# Nanobody mutations against a Parachlamydiaceae DUF952 protein

The target is a DUF952 domain-containing protein from Parachlamydiaceae.

Target sequence: MREESACPAYLYKIVSPESWGESLLRNQFVPSAPDTDFIHLATAAQLPQIVQKFWSNQDHIILKLLSNKLTGRLVYEANPGGTNKYYHLYEGSIPLEAVVDITVHAISP

Starting nanobody, numbered sequentially: QVQLQESGGGSVQAGGSLTLSCAASGYTDGPVYRGWFRQAPGKENEGVAAISLNGGYKTYADSVKGRFTISRDNAKDTVYLRMNSLKPEDTAIYYCASYKIIGGRIVFIRYWGQGTQVTVSS

Here is the predicted structure of the unmutated complex.
């Protein structure tokens, strides 16, 4: 069965190194400022454009998440004011146990 | 396997300073954050400070901001917690932590040592 109507096994979240440090310190994911109403998640195919648009020339960390470990309600819909669809996580959280890999992008060594 | 060795605890009067050290060995996994946690008698474990792999990103609990400084010596694989302006409420056992990915999972805290006691008297 094609996965068009089903959630992908992996979803991704881009965070700053500072935010990720705070999440580790609190033993829980700390949402970023744009995640006020819901948490913005991406598929692997969407990452290059998100990085280019919002994270160019910034240190960032890409979290690879098991979608079946997320809590709350996943909705595949356009961002406000946009037409492209992204996964939004409502009324839920990203348990640290959902993170199965991270990729660190540092601008300077 | 990763091993953590804490040192530097002791007794000090309020307003004093101490520096804790945590040496690590055996890193075999991807990116690592290092941190300090503390537990006072009858209290839950509290995160105190964390530092990123490259030492450029530091995070502090609100209760210690401005008084505590976390730092890293990459050559020695050691992190430090410099604690200034100590208060009696800072009295606790301080634990070092290392955050690693094991088997495609983050293990939030891979290792606790025995901890090091910090006692601040008034």
């Amino acid at each position: 069965m094609r996965e068009e109507s089903a959630c992908p096994a992996y979803l991704y979240k881009i965070v700053s190194p500072e935010s990720w440090g705070e999440s580790l310190l609190r033993n829980q994911f700390v949402p970023s400022a744009p995640d006020t109403d819901f948490i913005h998640l991406a598929t692997a195919a969407q990452l290059p454009q998100i990085v280019q648009k919002f994270w160019s020339n910034q240190d960032h960390i890409i979290l690879k998440l098991l979608s079946n470990k997320l809590t709350g309600r996943l909705v595949y819909e356009a961002n406000p004011g946009g037409t492209n669809k992204y996964y939004h996580l409502y009324e839920g959280s990203i348990p640290l146990e959902a993170v199965v890999d991270i990729t660190v992008h540092a601008i300077s060594p | 396997q990763v091993q953590l060795q804490e040192s530097g605890g002791g007794s000090v009067q309020a307003g004093g300073s101490l520096t804790l050290s945590c040496a690590a060995s055996g890193y075999t996994d991807g990116p690592v954050y290092r941190g300090w946690f503390r537990q006072a008698p009858g209290k839950e474990n509290e995160g105190v400070a964390a530092i990123s792999l490259n030492g450029g990103y530091k995070t502090y609990a609100d209760s210690v901001k401005g008084r505590f400084t976390i730092s890293r010596d990459n050559a020695k694989d050691t992190v430090y917690l410099r604690m200034n302006s100590l208060k009696p409420e800072d009295t606790a056992i301080y634990y070092c932590a290392s955050y690693k990915i094991i088997g495609g999972r983050i293990v939030f805290i891979r290792y606790w040592g025995q901890g090091t006691q910090v006692t601040v008297s008034s």

Every structure and binding outcome here is computed, not measured.

## Y33R

Binder Y33, in CDR1, hydrogen-bonds to the backbone of target P17 and lies against W20, G21, L24 and I61. With arginine there, predicted affinity decreases, so the starting sequence remains the working design. The candidate has no reliable pose; a flexible, charged chain probably suits this largely nonpolar patch poorly.

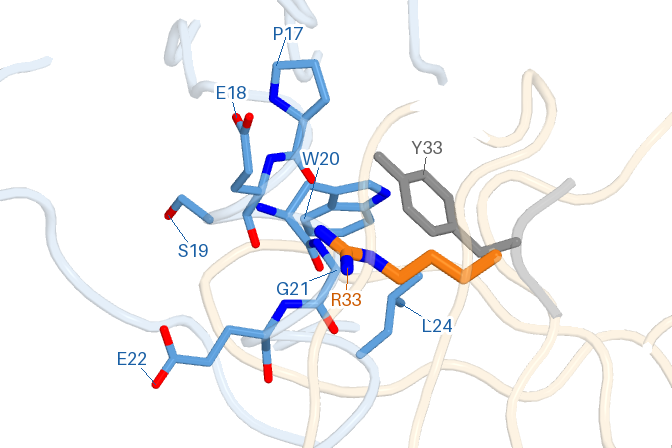
Y33R overlaid on the earlier pose, with the old side chain gray, the new one orange and target residues, including P17, W20 and L24, blue. Only one of the repeated predictions is pictured each time, with dashes for its possible hydrogen bonds; only those that persist from model to model count as bonds in the text.

## Y99W

In CDR3, binder Y99 rests on target L24. Tryptophan is computed to be favorable and enters the working design. It meets the same helical leucine, which its larger ring may cover more fully.

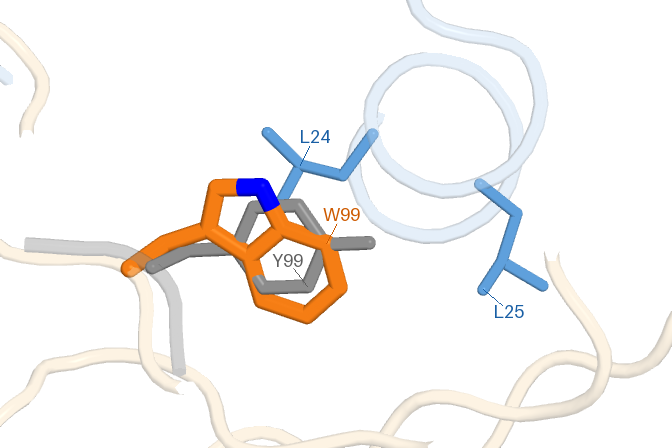
Y99W beside target L24 and L25.

## Y33A and Y57S

This candidate shrinks two binder tyrosines: Y33, on target P17, W20, G21 and L24, and CDR2's Y57, which contacts target P17 and E18 and hydrogen-bonds to D59. Predicted affinity is far lower, and both tyrosines stay. No dependable pose emerges, plausibly because nothing replaces the lost rings and their hydrogen bonds.

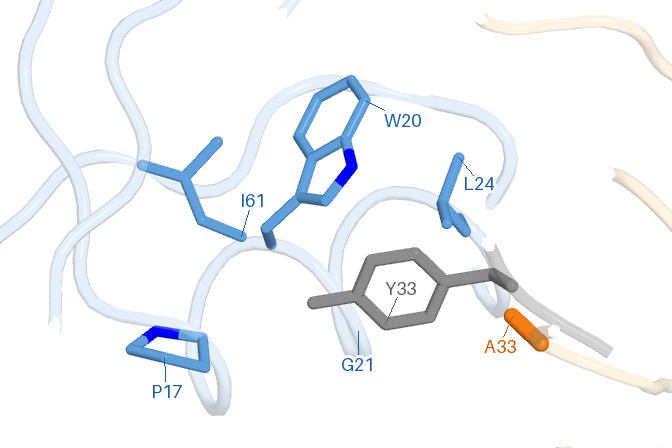
Y33A with target P17, W20, G21, L24 and I61.

## Y33A, Y57R and G104P

The same tyrosines flanking target P17 change, along with CDR3's G104, which grazes target V100. The candidate scores far below the working design and is dropped. It cannot be placed with confidence. Arginine could in principle pair with target D59, but any such benefit appears outweighed by the lost rings or a loop constrained by proline.

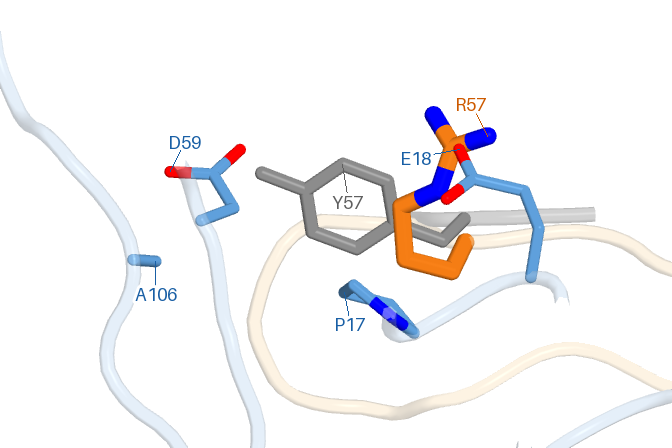
Y57R overlaid on the earlier pose, near target P17, E18 and D59.

## A50S and K58N

In CDR2, A50 touches target L25, while K58 has no lasting contact. Predicted affinity is essentially unchanged, and neither mutation is kept. Binder S50 still meets target L25 and N58 stays free, consistent with little changing at the interface.

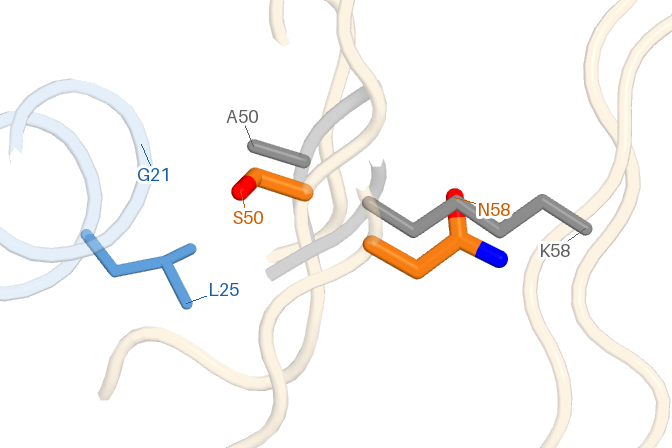
A50S and K58N with target G21 and L25.

## I101L and I106A

These CDR3 isoleucines make only glancing contact in the working design, I101 with target D101 and I106 with target V99. Predicted affinity increases, and both mutations carry forward. Binder L101 now lies against target I102, while A106 has no stable partner. Leucine's shape may fit this strand better, though the two effects cannot be separated.

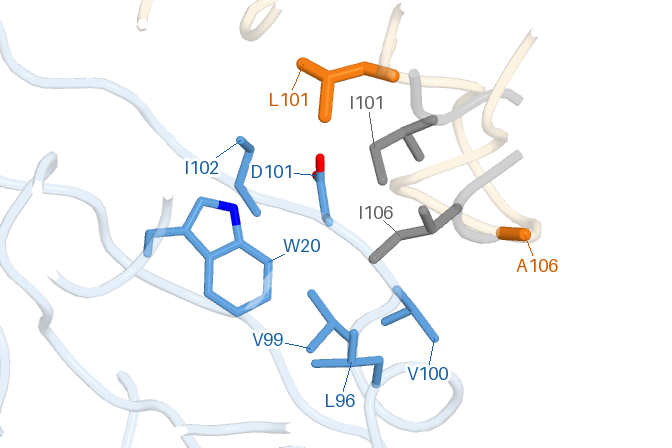
I101L and I106A near target V99, V100, D101 and I102.

## V32T and A50V

CDR1's V32 contacts target I102, and binder A50 sits on target L25. The pair scores above the working design and is adopted. Binder T32 now meets target V104, and V50 stays on L25. Elsewhere, binder L101 gains target V100 and D101, while binder N54 loses target V104. Valine's extra nonpolar surface plausibly suits L25, but either mutation could be responsible.

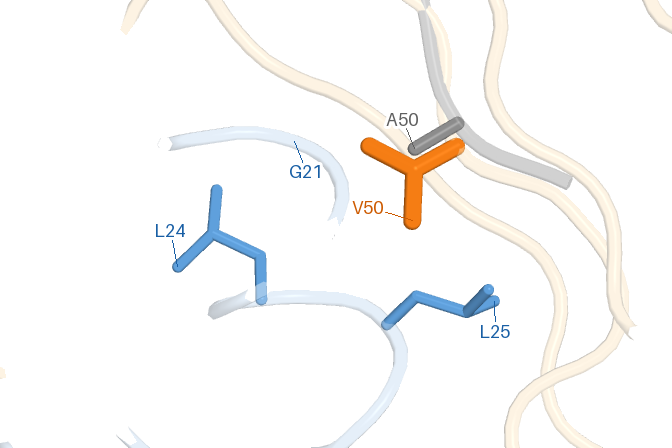
A50V beside target G21, L24 and L25.

## Y33T, A106M and R110S

Binder Y33 covers the patch around target P17 and W20; in CDR3, A106 now rests on target V100 and R110 brushes target N27. Predicted affinity decreases sharply, and the set is rejected. The pose shifts: T33 keeps only target L24, M106 skims target D101, and S110 has no steady partner. Binder T32 and L101 lose target V104 and V100, respectively, suggesting disruption beyond the mutated sites.

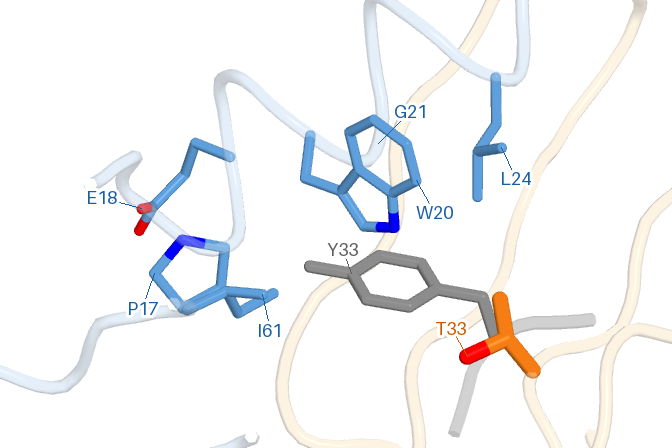
Y33T among target P17, W20, G21, L24 and I61.

## R110G

Binder R110, in marginal contact with target N27, changes alone. Glycine is computed to be strongly unfavorable, so arginine stays. No reliable pose remains, which so light a contact does not explain. Arginine may support the CDR3 conformation or complement the target's net negative charge.

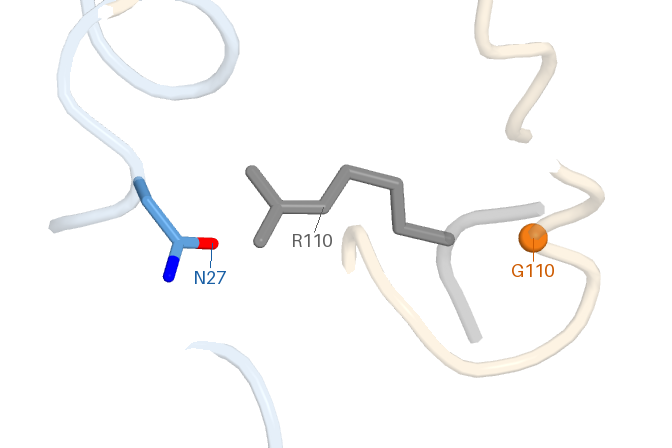
R110G overlaid on the earlier pose, beside target N27.

## W99I, A106F and R110T

Binder W99 lies on target L24, A106 on target V100, and R110 just reaches target N27. Predicted affinity is much lower, leaving the working design as it is. Binder I99 retains its contact, F106 only grazes its partner, T110 disengages, and T32 loses target V104. Given R110G, losing arginine may account for much of this, though the other mutations could contribute.

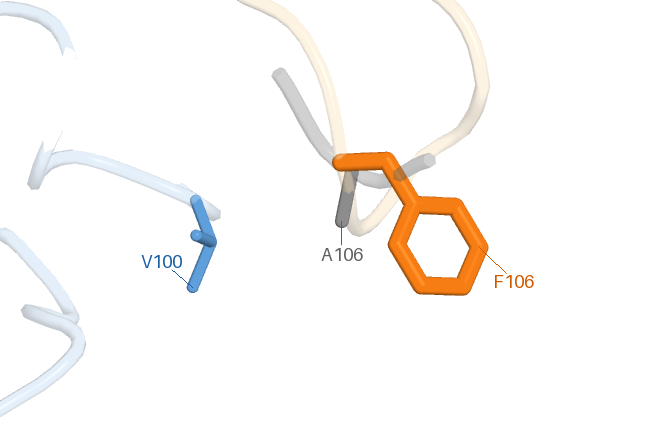
A106F next to target V100.

## Y33S, Y57S and F108L

Three binder rings are replaced: Y33 on the target's P17–W20 patch, Y57 on target P17, E18 and D59, and CDR3's F108 on target W20, L24, V99 and I102. The candidate scores far below the working design and is set aside.

S33 scarcely reaches target L24, S57 keeps only target P17, and binder T32 loses target V104. L108 contacts target W20 and forms a backbone hydrogen bond with V99. Removing so much aromatic surface probably leaves the interface underfilled.

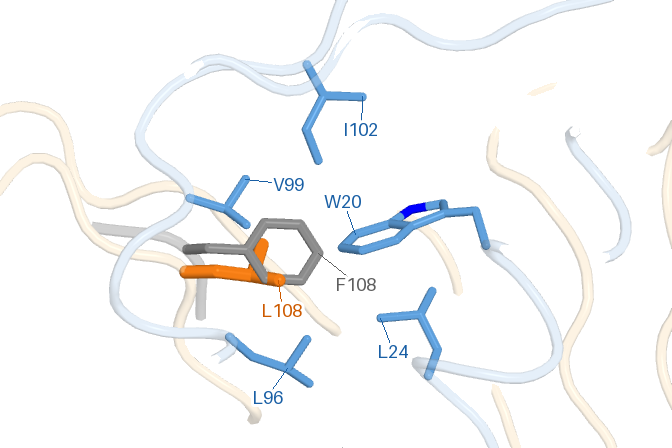
F108L with target W20, L24, V99 and I102.

## G55I

CDR2's G55 lightly touches S108 and P109 at the target's C-terminus. Isoleucine is computed to be unfavorable and is not retained. It reaches target P17, but binder Y57 loses its packing against target D59, and T32 loses target V104. A branched side chain may crowd its neighbors or strain a turn that suits glycine.

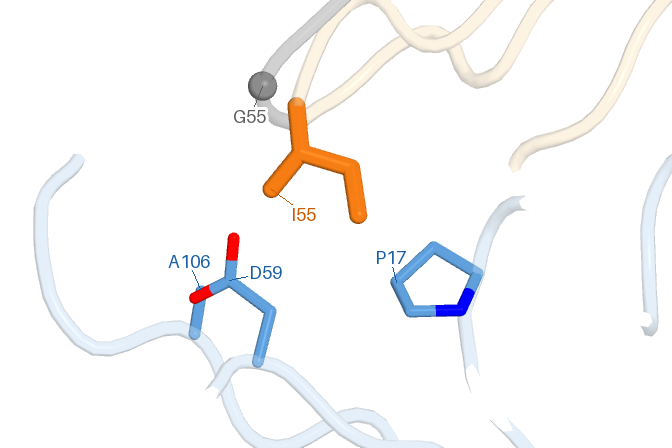
G55I near target P17, D59 and A106.

## Y33S, S52I and N54E

Binder Y33 holds target P17, W20, G21, L24 and I61. In CDR2, S52 has no persistent contact and N54 touches target A106. Predicted affinity is higher, and all three mutations join the working design.

S33 only brushes target L24, but I52 now covers target P17, W20 and I61, and E54 meets target V104. Binder T32 moves from target V104 to I102, F108 gains target L96, and T59 loses target E22. Isoleucine appears to take over the tyrosine's nonpolar patch, which would explain why losing Y33 is tolerated here, although no candidate tests S52I alone.

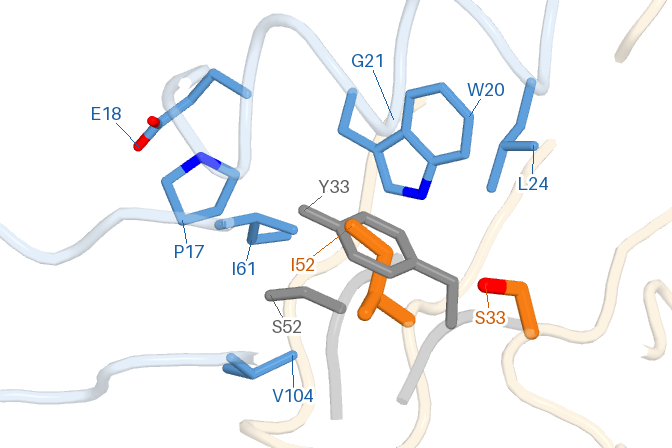
Y33S and S52I with target P17, W20, L24 and I61.

## R105N, V107P and F108L

In CDR3, R105 has no steady partner, V107 skims target V99, and F108 contacts target W20, L24, L96 and V99. Predicted affinity increases, and the set carries forward.

N105 hydrogen-bonds to target Y10 and lies against Y10 and L66, while P107 meets target E97. L108 contacts target W20 and I102 and pairs its backbone with V99. Target I102 trades binder T32 for L101, and binder A106 leaves target V100. Proline may hold the loop in a shape that supports both hydrogen bonds, but the credit belongs to the set.

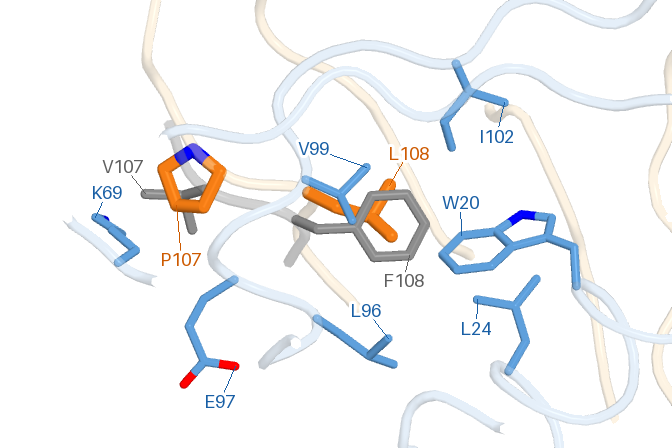
V107P and F108L near target W20, E97, V99 and I102.

## L108D

Binder L108 sits against target W20 and I102, with its backbone bonded to V99. Aspartate scores below the working design, so leucine stays. D108 merely grazes target E97, the backbone bond disappears, and binder I52 and N105 lose target P17 and Y10, respectively. The cost of burying a charge in this nonpolar site probably displaces the loop.

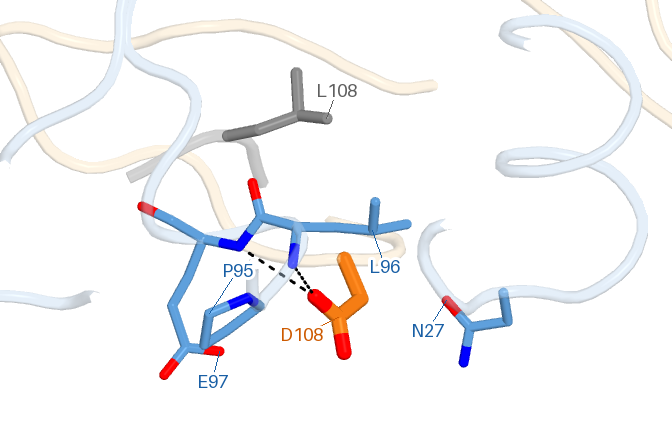
L108D with the earlier binder overlaid on the new pose, near target N27, P95, L96 and E97.

## Y57M, L101S and L108F

Binder Y57 touches target P17 and hydrogen-bonds to D59, L101 spans target V100 to I102, and L108 contacts target W20, V99 and I102. The combination is computed to be highly unfavorable and is discarded.

M57 keeps only target P17, and S101 exchanges its packing for a hydrogen bond to the target's V100 backbone. F108 contacts target W20 and V99 and preserves the backbone bond. Binder I52, N105 and P107 lose target P17, L66 and E97, respectively. Since earlier working designs accommodate F108, the mutations at 57 and 101 are the likelier causes.

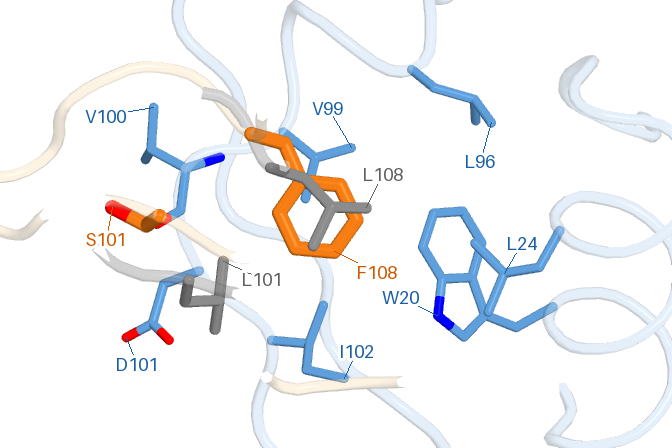
L101S and L108F with target W20, V99, V100, D101 and I102.

## The resulting design and what the predictions favor

The best design combines V32T, Y33S, A50V, S52I, N54E, Y99W, I101L, R105N, I106A, V107P and F108L. Its predicted affinity is far higher than the starting nanobody's, and its interface is modelled with confidence.

Final sequence: QVQLQESGGGSVQAGGSLTLSCAASGYTDGPTSRGWFRQAPGKENEGVAVIILEGGYKTYADSVKGRFTISRDNAKDTVYLRMNSLKPEDTAIYYCASWKLIGGNAPLIRYWGQGTQVTVSS

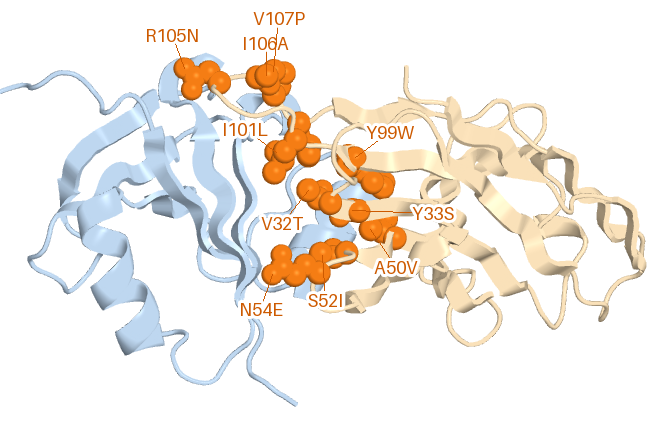
The whole final complex, with the target pale blue, the binder pale orange and side chains that differ from the start as orange spheres.

The predictions favor nonpolar cover for the target's helical P17, W20, L24 and L25, together with nearby I61. Binder W99 supplies a large ring at L24, while V50 and framework F37 meet L25. The patch around target P17 and W20 calls for a substantial hydrophobic side chain, either binder Y33 or I52 alongside S33 and E54. At its edge, binder Y57 offers both a ring and a hydrogen bond to target D59.

Along target V99 to I102, the favored arrangement has leucines at binder 101 and 108 and a backbone bond from 108 to target V99, accompanied by P107 and a polar N105 reaching target Y10. Binder R110, which hydrogen-bonds to target N27 in the final model, is worth keeping: every candidate without it scores far below its working design.

The predictions disfavor charge at binder 33 or 108, isoleucine in place of G55, and removing interface rings without another side chain to cover the same surface.